# A helical minibinder against a short-chain dehydrogenase

The target, a short-chain dehydrogenase from Gammaproteobacteria: MNNPDPLTDRYRPLRTSYSDTPVLVIDTEADPHEILDAAHQRIRAASDLLETLYCLCFKQADASDIPNIVSALYLLTQDGHELLEVARQRLPKTTGDRCPCGSEPAREER

The starting binder: SSKEKLREALAEFGRLLIEAVESGKYEKAQEEVQPDLQEIMENGKDIEKVIEILKRAIKKIKRVLAN

Backbone model:
């Protein structure tokens, strides 16, 4: 919304940015495999953080620490969602860009 | 204890996120639970409420994964 100019459509603001001047953006023209890796890194980090907290048993945590944990979780999972969405649009898995003759069967799958 | 239940719920939630990624359902799962995470951030001082919200979020992801 902040960048309707076609030249700025390249940079998609992360929804975790509430400012009219987005600080963090996704470069939608970056290598789609790197965008996908960035998405997986955030989601994996969220999962690994929670597994680590499970192993540490919360001995020293008190209830006021929970919002901070979940805030980090929210940032990672929301950013991962948006990165994955962009990567999915750029990585039509088995030739998502179809030729007009519709040759989708080639192949697919796996 | 409440801390144990919270710990277990958080770990299960994290494992379900990975399962959602692996099954191609992460975006739908995250959309379903994002409001729950925001609710926890707003109400995090009540550990029993947090556990309740997390269990609700876990059920949502499981439903997404089952479809």
């Amino acid at each position: 919304m902040n960048n309707p100019d076609p030249l700025t459509d390249r940079y998609r603001p992360l929804r975790t940015s509430y400012s009219d001047t987005p600080v963090l953006v996704i470069d939608t023209e970056a290598d789609p495999h790197e965008i996908l890796d960035a998405a997986h890194q955030r989601i994996r980090a969220a999962s690994d953080l929670l597994e680590t907290l499970y192993c540490l048993c919360f001995k020293q945590a008190d209830a006021s620490d929970i919002p901070n944990i979940v805030s980090a979780l929210y940032l990672l999972t929301q950013d991962g969602h948006e990165l994955l969405e962009v990567a999915r649009q750029r990585l039509p898995k088995t030739t998502g860009d179809r030729c007009p003759c519709g040759s989708e069967p080639a192949r697919e799958e796996r | 204890s409440s801390k144990e239940k919270l710990r277990e719920a958080l770990a299960e939630f994290g494992r379900l996120l990975i399962e959602a990624v692996e099954s191609g359902k992460y975006e739908k799962a995250q959309e379903e639970v994002q409001p729950d995470l925001q609710e926890i951030m707003e109400n995090g001082k009540d550990i029993e409420k947090v556990i309740e919200i997390l269990k609700r979020a876990i059920k949502k992801i499981k439903r997404v994964l089952a479809n």

The site is mostly helical and runs from the target's H40 to R88. Of the binder's three helices, helix 1 lies along the target's I43, S47, L50, Y54 and F58, helix 2 follows V70 through L84, and helix 3 reaches I66. Every structure and outcome here is computed, with no affinity measured. Each mutant is built on and compared with the working design, the best binder so far.

## Helix 2 and the target's V70 to L84

Is L37G a neutral change for binding?

Prediction: No, it is highly detrimental. The binder's L37 rests on the target's V70 and L73, and with glycine there no reliable pose emerges. Glycine probably both empties a hydrophobic contact and loosens the helix.

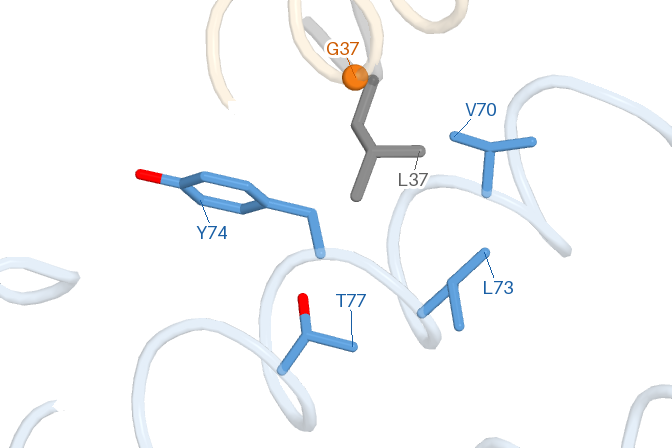
L37G laid onto the earlier pose near the target's V70, L73, Y74 and T77, with the old side chain gray, the new orange and target residues blue. These views use one predicted model apiece and draw its polar contacts as dashes; a bond that most other predictions lack is treated as absent in the text.

Does binding go down after Q30K?

Prediction: Yes, it goes down. The binder's Q30 packs against the target's T77, Q78 and H81 and hydrogen-bonds to the latter two. Lysine keeps the Q78 bond but loses the packing and approaches the target's own R15, which may repel it. The pose also shifts.

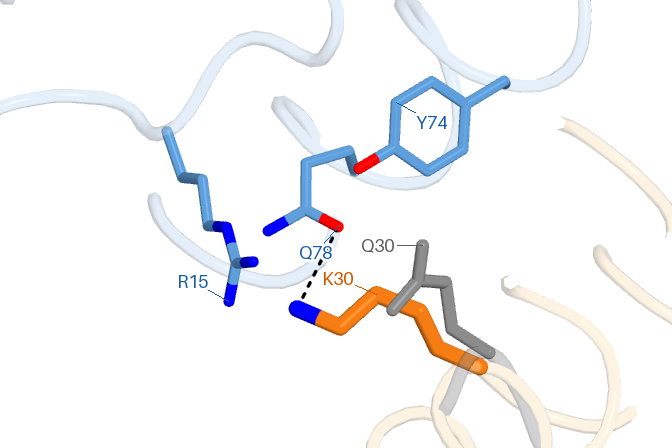
Q30K, with the old binder laid onto the new pose, near the target's R15, Y74 and Q78.

Does a mutant with E8D, Y26N and Q34N retain less affinity?

Prediction: Yes, much less, and its placement is uncertain. Originally, the binder's Y26 sits against the target's I43, T77, H81 and L84 and bonds to the T77 backbone, while Q34 meets the target's Y74 and E8 grazes its Y54. Losing the large ring is a plausible cause, but the mutations are not separated.

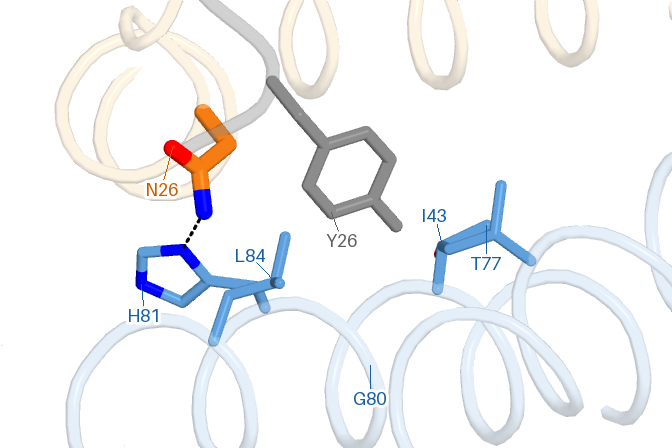
Y26N beside the target's I43, T77, H81 and L84.

If the working design acquires Q30W, which way does binding move?

Prediction: Sharply downward. Tryptophan covers the target's T77, Q78 and H81 as glutamine does, but loses the hydrogen bonds to Q78 and H81. Packing alone seems insufficient against these polar side chains.

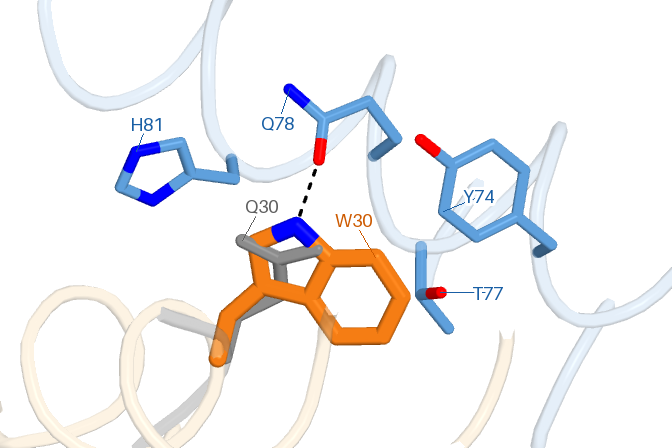
Q30W with the target's Y74, T77, Q78 and H81.

Is Q30Y neutral as far as binding goes?

Prediction: No, it is beneficial, and this mutant becomes the working design. Tyrosine packs against the target's T77, Q78 and H81 and keeps a hydrogen bond to Q78, whereas lysine and tryptophan each manage only one of those jobs. Its broad ring may fit this surface better than glutamine does.

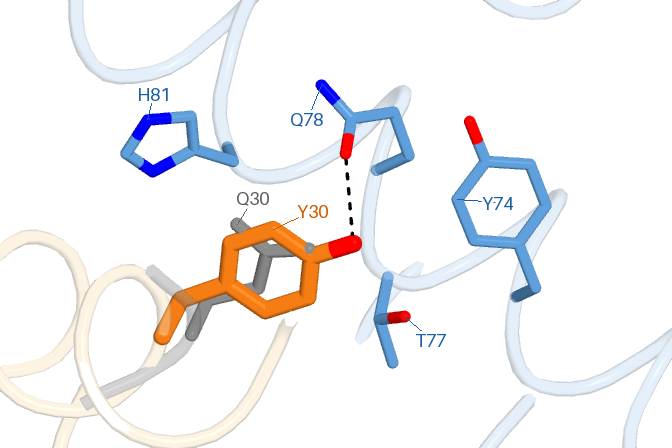
Q30Y with the target's Y74, T77, Q78 and H81.

## Helix 1 and contacts across the site

After I18G, E31Y and G44T, does binding fall?

Prediction: No, it stays about level. In the binder, position 18 gives up packing on the target's I43, R44 and S47, and position 31 leaves both the target's H81 and the like-charged E85. Threonine at loop position 44 gains contact with the target's P67 and V70. Gains and losses may cancel, and Q30Y remains the only mutation carried forward.

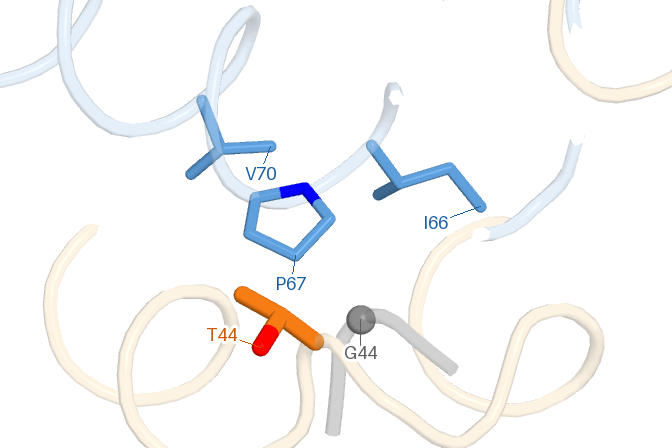
G44T near the target's I66, P67 and V70.

Do E8D, G14K and Y26W leave the binder with less affinity?

Prediction: Yes, far less, with no dependable pose. In the working design, E8 touches the target's Y54, the G14 backbone bonds to its S47, and Y26 fits against its I43, H81 and L84. Larger side chains at 14 or 26 could crowd the interface, though no single mutation can be blamed.

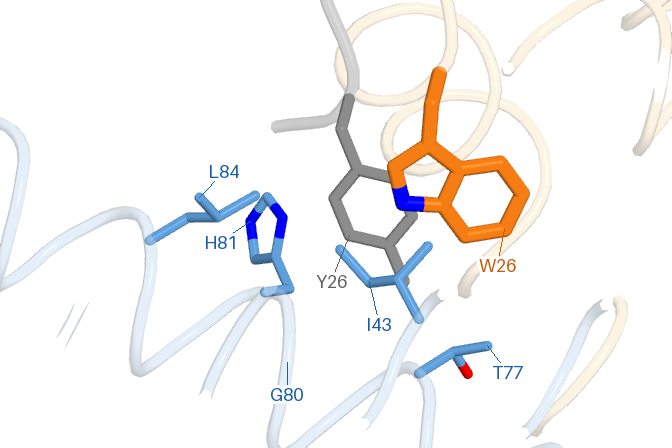
Y26W beside the target's I43, T77, H81 and L84.

Where does binding go if the working design takes on L10A?

Prediction: Steeply down. The binder's L10 spans the target's L50 and F58, while alanine reaches only L50. The binder's F13, M41 and V50 also lose contacts, suggesting that this leucine helps seat the whole bundle.

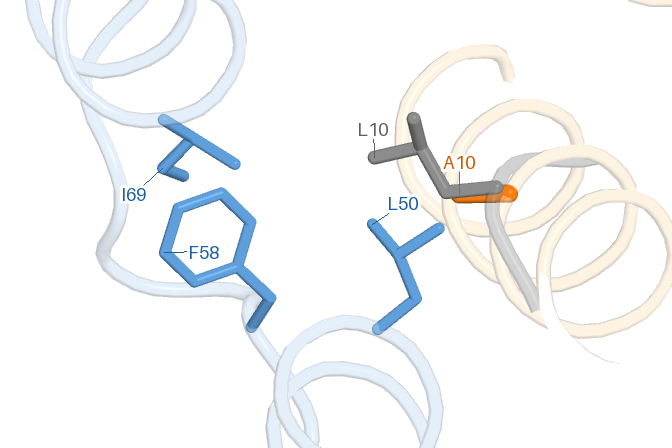
L10A with the target's L50, F58 and I69.

Is G14Q a neutral mutation?

Prediction: No, it is strongly detrimental. The binder's G14 bonds to the target's S47 through its backbone. Glutamine also bonds to S47 and adds packing on S47 and L50, but the binder's I18 pulls away from the target's I43 and R44, and E8 from its Y54. A long side chain here probably props the helices apart.

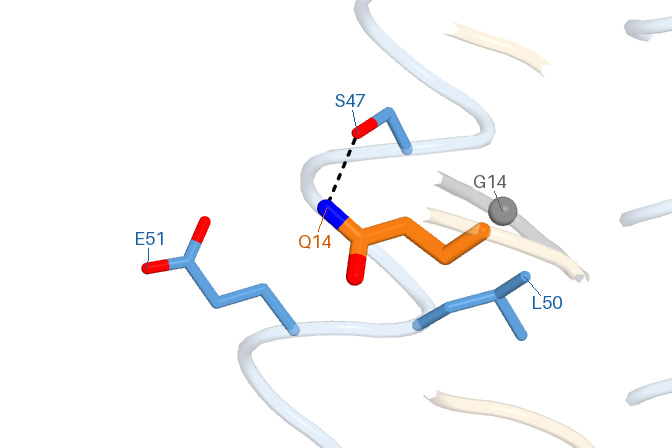
G14Q facing the target's S47, L50 and E51.

Does binding drop with K3L, R7G and Y30W?

Prediction: Yes, by a large margin. The binder's K3 and R7 pack around the target's F58 and bond to the backbone of its A61 and Y54, respectively, while their replacements hardly reach the surface. W30 adds contact with the target's Y74 but lacks the Q78 bond. That echoes Q30W, although the other mutations may contribute.

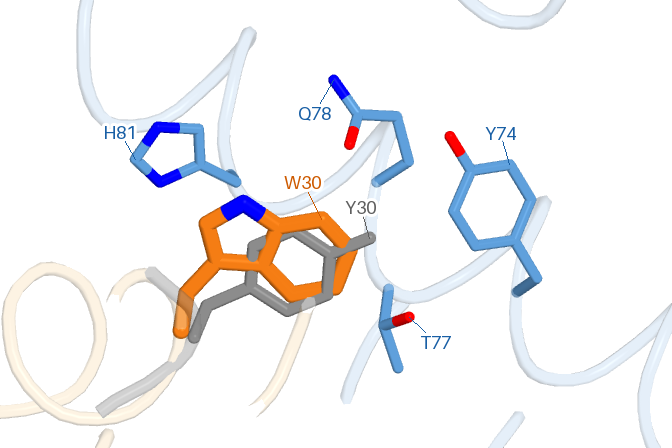
Y30W with the target's Y74, T77, Q78 and H81.

Does the I18E mutant hold less affinity than the working design?

Prediction: No, it holds about the same. Glutamate loses isoleucine's packing on the target's I43 and R44, gains a hydrogen bond to its S47, and sits near its negatively charged D48. Together with the earlier I18G combination, this suggests a tolerant position.

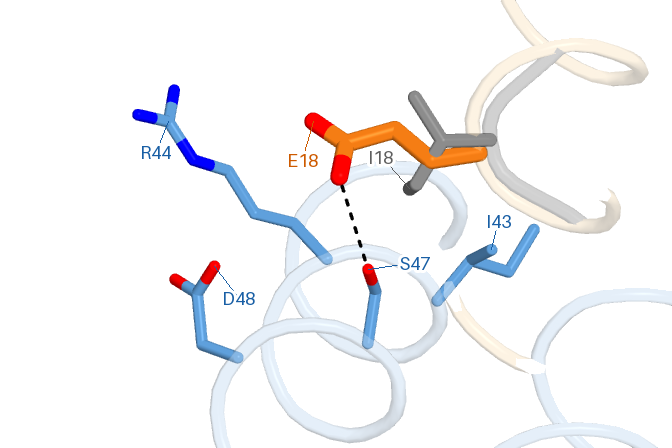
I18E among the target's I43, R44, S47 and D48.

With R7G, Q38M and M41L added, which way does binding move?

Prediction: Upward, and all three mutations enter the working design. The binder's M38 packs against the target's Y74, which Q38 only brushes, and L41 keeps methionine's contacts with the target's V70, S71 and Y74. G7 surrenders arginine's packing and its bond to the target's Y54 backbone, so those are dispensable in this combination. A more hydrophobic cover for Y74 may explain the gain, but no mutation is tested alone.

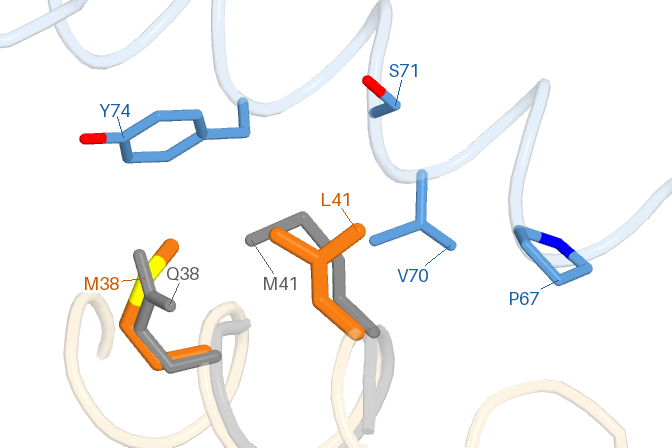
M41L and Q38M beside the target's P67, V70, S71 and Y74.

Are L10Y, I18V and E31K neutral in combination?

Prediction: No, they are very detrimental. Y10 keeps the target's L50 but trades its F58 for I69. V18 packs only on the target's R44, and K31 stays against its H81 without glutamate's like-charge pairing with E85. Since L10A also loses F58, position 10 is the leading suspect, though it is not isolated here.

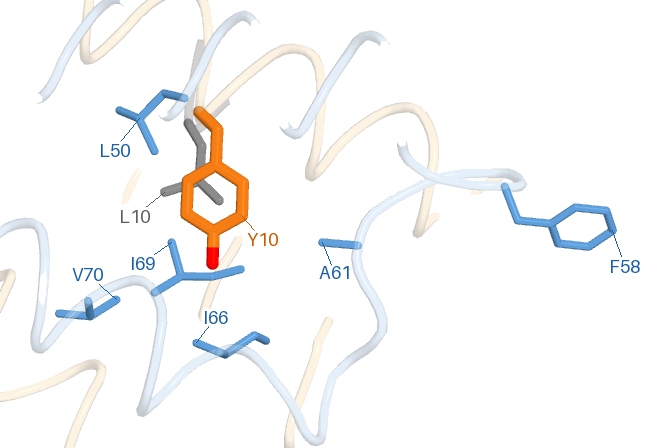
L10Y near the target's L50, F58, I66 and I69.

## The loop, helix 3 and the edges of the interface

Does binding decline after I40A, G44A and K45E?

Prediction: No, it stays roughly level. Shortening the binder's I40 all but removes its contact with the target's V70. In the loop, A44 settles against the target's P67, while E45, like the lysine before it, is marginal. New packing by the binder's L10 on the target's I69, and L37 on its L73, may compensate.

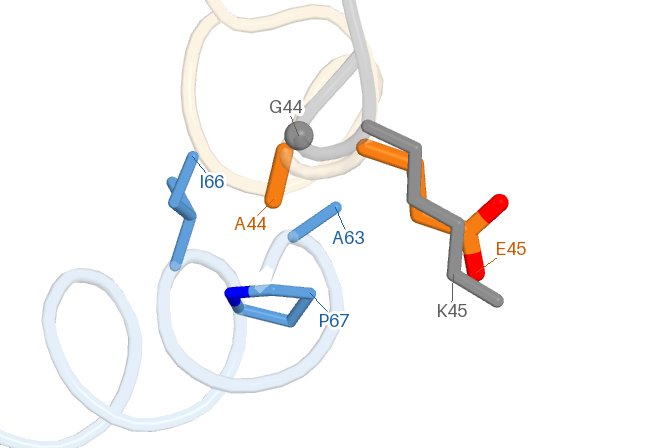
G44A and K45E near the target's A63, I66 and P67.

Does G44A alone retain less affinity?

Prediction: No, it retains about the same. Alanine packs against the target's I66 and P67, which glycine only skims. Extra contact from this loop apparently adds little.

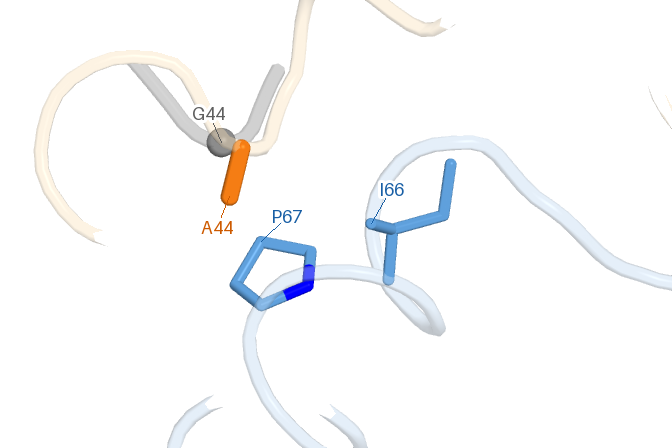
G44A beside the target's I66 and P67.

Which direction does binding take with L54F?

Prediction: Probably neither; it stays flat. The binder's L54, in helix 3, has no consistent target contact, whereas phenylalanine reaches the target's V70 and L73. Meanwhile, salt bridges disappear between the binder's R15 and the target's E51, and between the binder's E22 and the target's R44. These changes may offset each other.

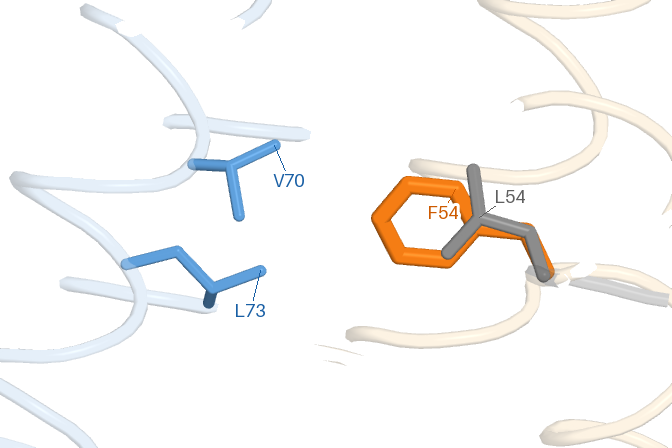
L54F with the target's V70 and L73.

Is I18V a neutral change on its own?

Prediction: Yes, essentially neutral. Valine keeps contact with the target's R44 and lets go of its I43 and S47. This tolerance suggests that the earlier drop with L10Y, I18V and E31K stems from the other mutations.

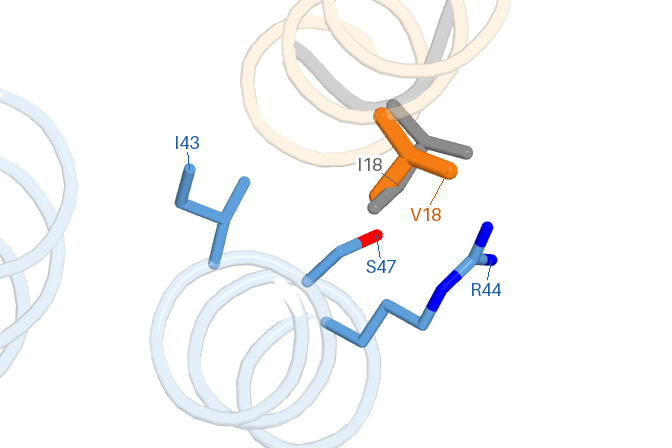
I18V beside the target's I43, R44 and S47.

Does binding weaken with G44A, I47A and K59R?

Prediction: No, it stays about level. A44 meets the target's P67, while the binder's positions 47 and 50 lose their packing on the target's I66. Neither lysine nor arginine at binder position 59 makes steady contact. Helix 3's hold on I66 therefore seems to matter little in this combination.

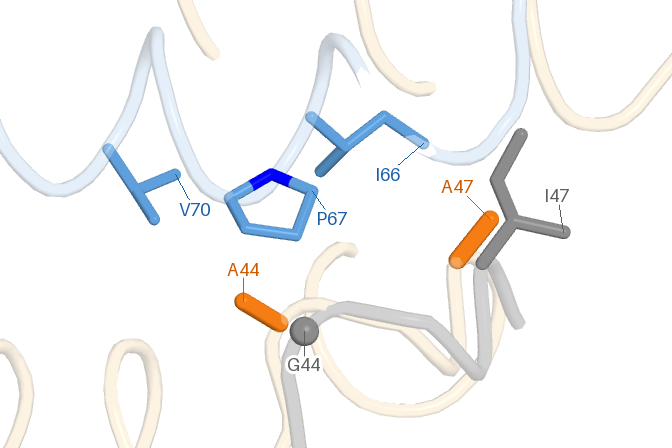
G44A and I47A near the target's I66, P67 and V70.

## What this target wants

The best design overall carries R7G, Q30Y, Q38M and M41L. It is predicted to bind far better than the starting binder, with a confidently modelled interface.

Its sequence: SSKEKLGEALAEFGRLLIEAVESGKYEKAYEEVQPDLMEILENGKDIEKVIEILKRAIKKIKRVLAN

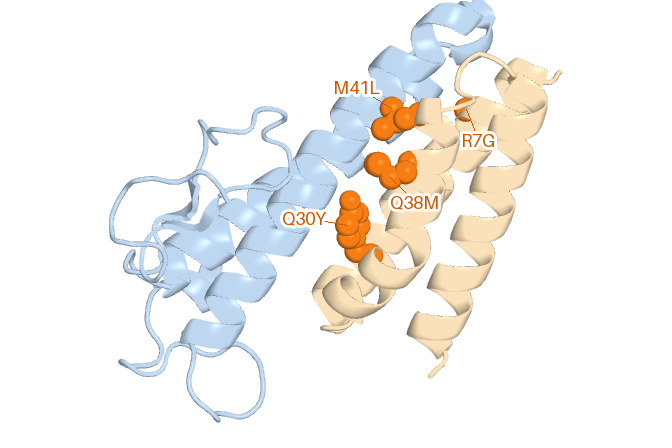
The final complex, with the target pale blue, the binder pale orange and side chains that differ from the start as orange spheres.

On the binder's helix 1, the predictions favor leucine at 10, spanning the target's L50 and F58, and glycine at 14, allowing a close approach to its S47. On helix 2, they favor tyrosine at 30, which combines packing with a hydrogen bond to the target's Q78. They also support keeping L37, which meets the target's V70 and L73 in the starting design. Hydrophobic M38 and L41 over the target's Y74 are favored as a set with G7, and keeping the binder's Y26 looks prudent, although it is changed only in combinations.

The predictions argue against alanine at 10, long side chains at 14, glycine at 37, and lysine or tryptophan at 30. Position 18, the loop and the tested helix 3 positions tolerate change, but added contacts there bring no clear predicted gain.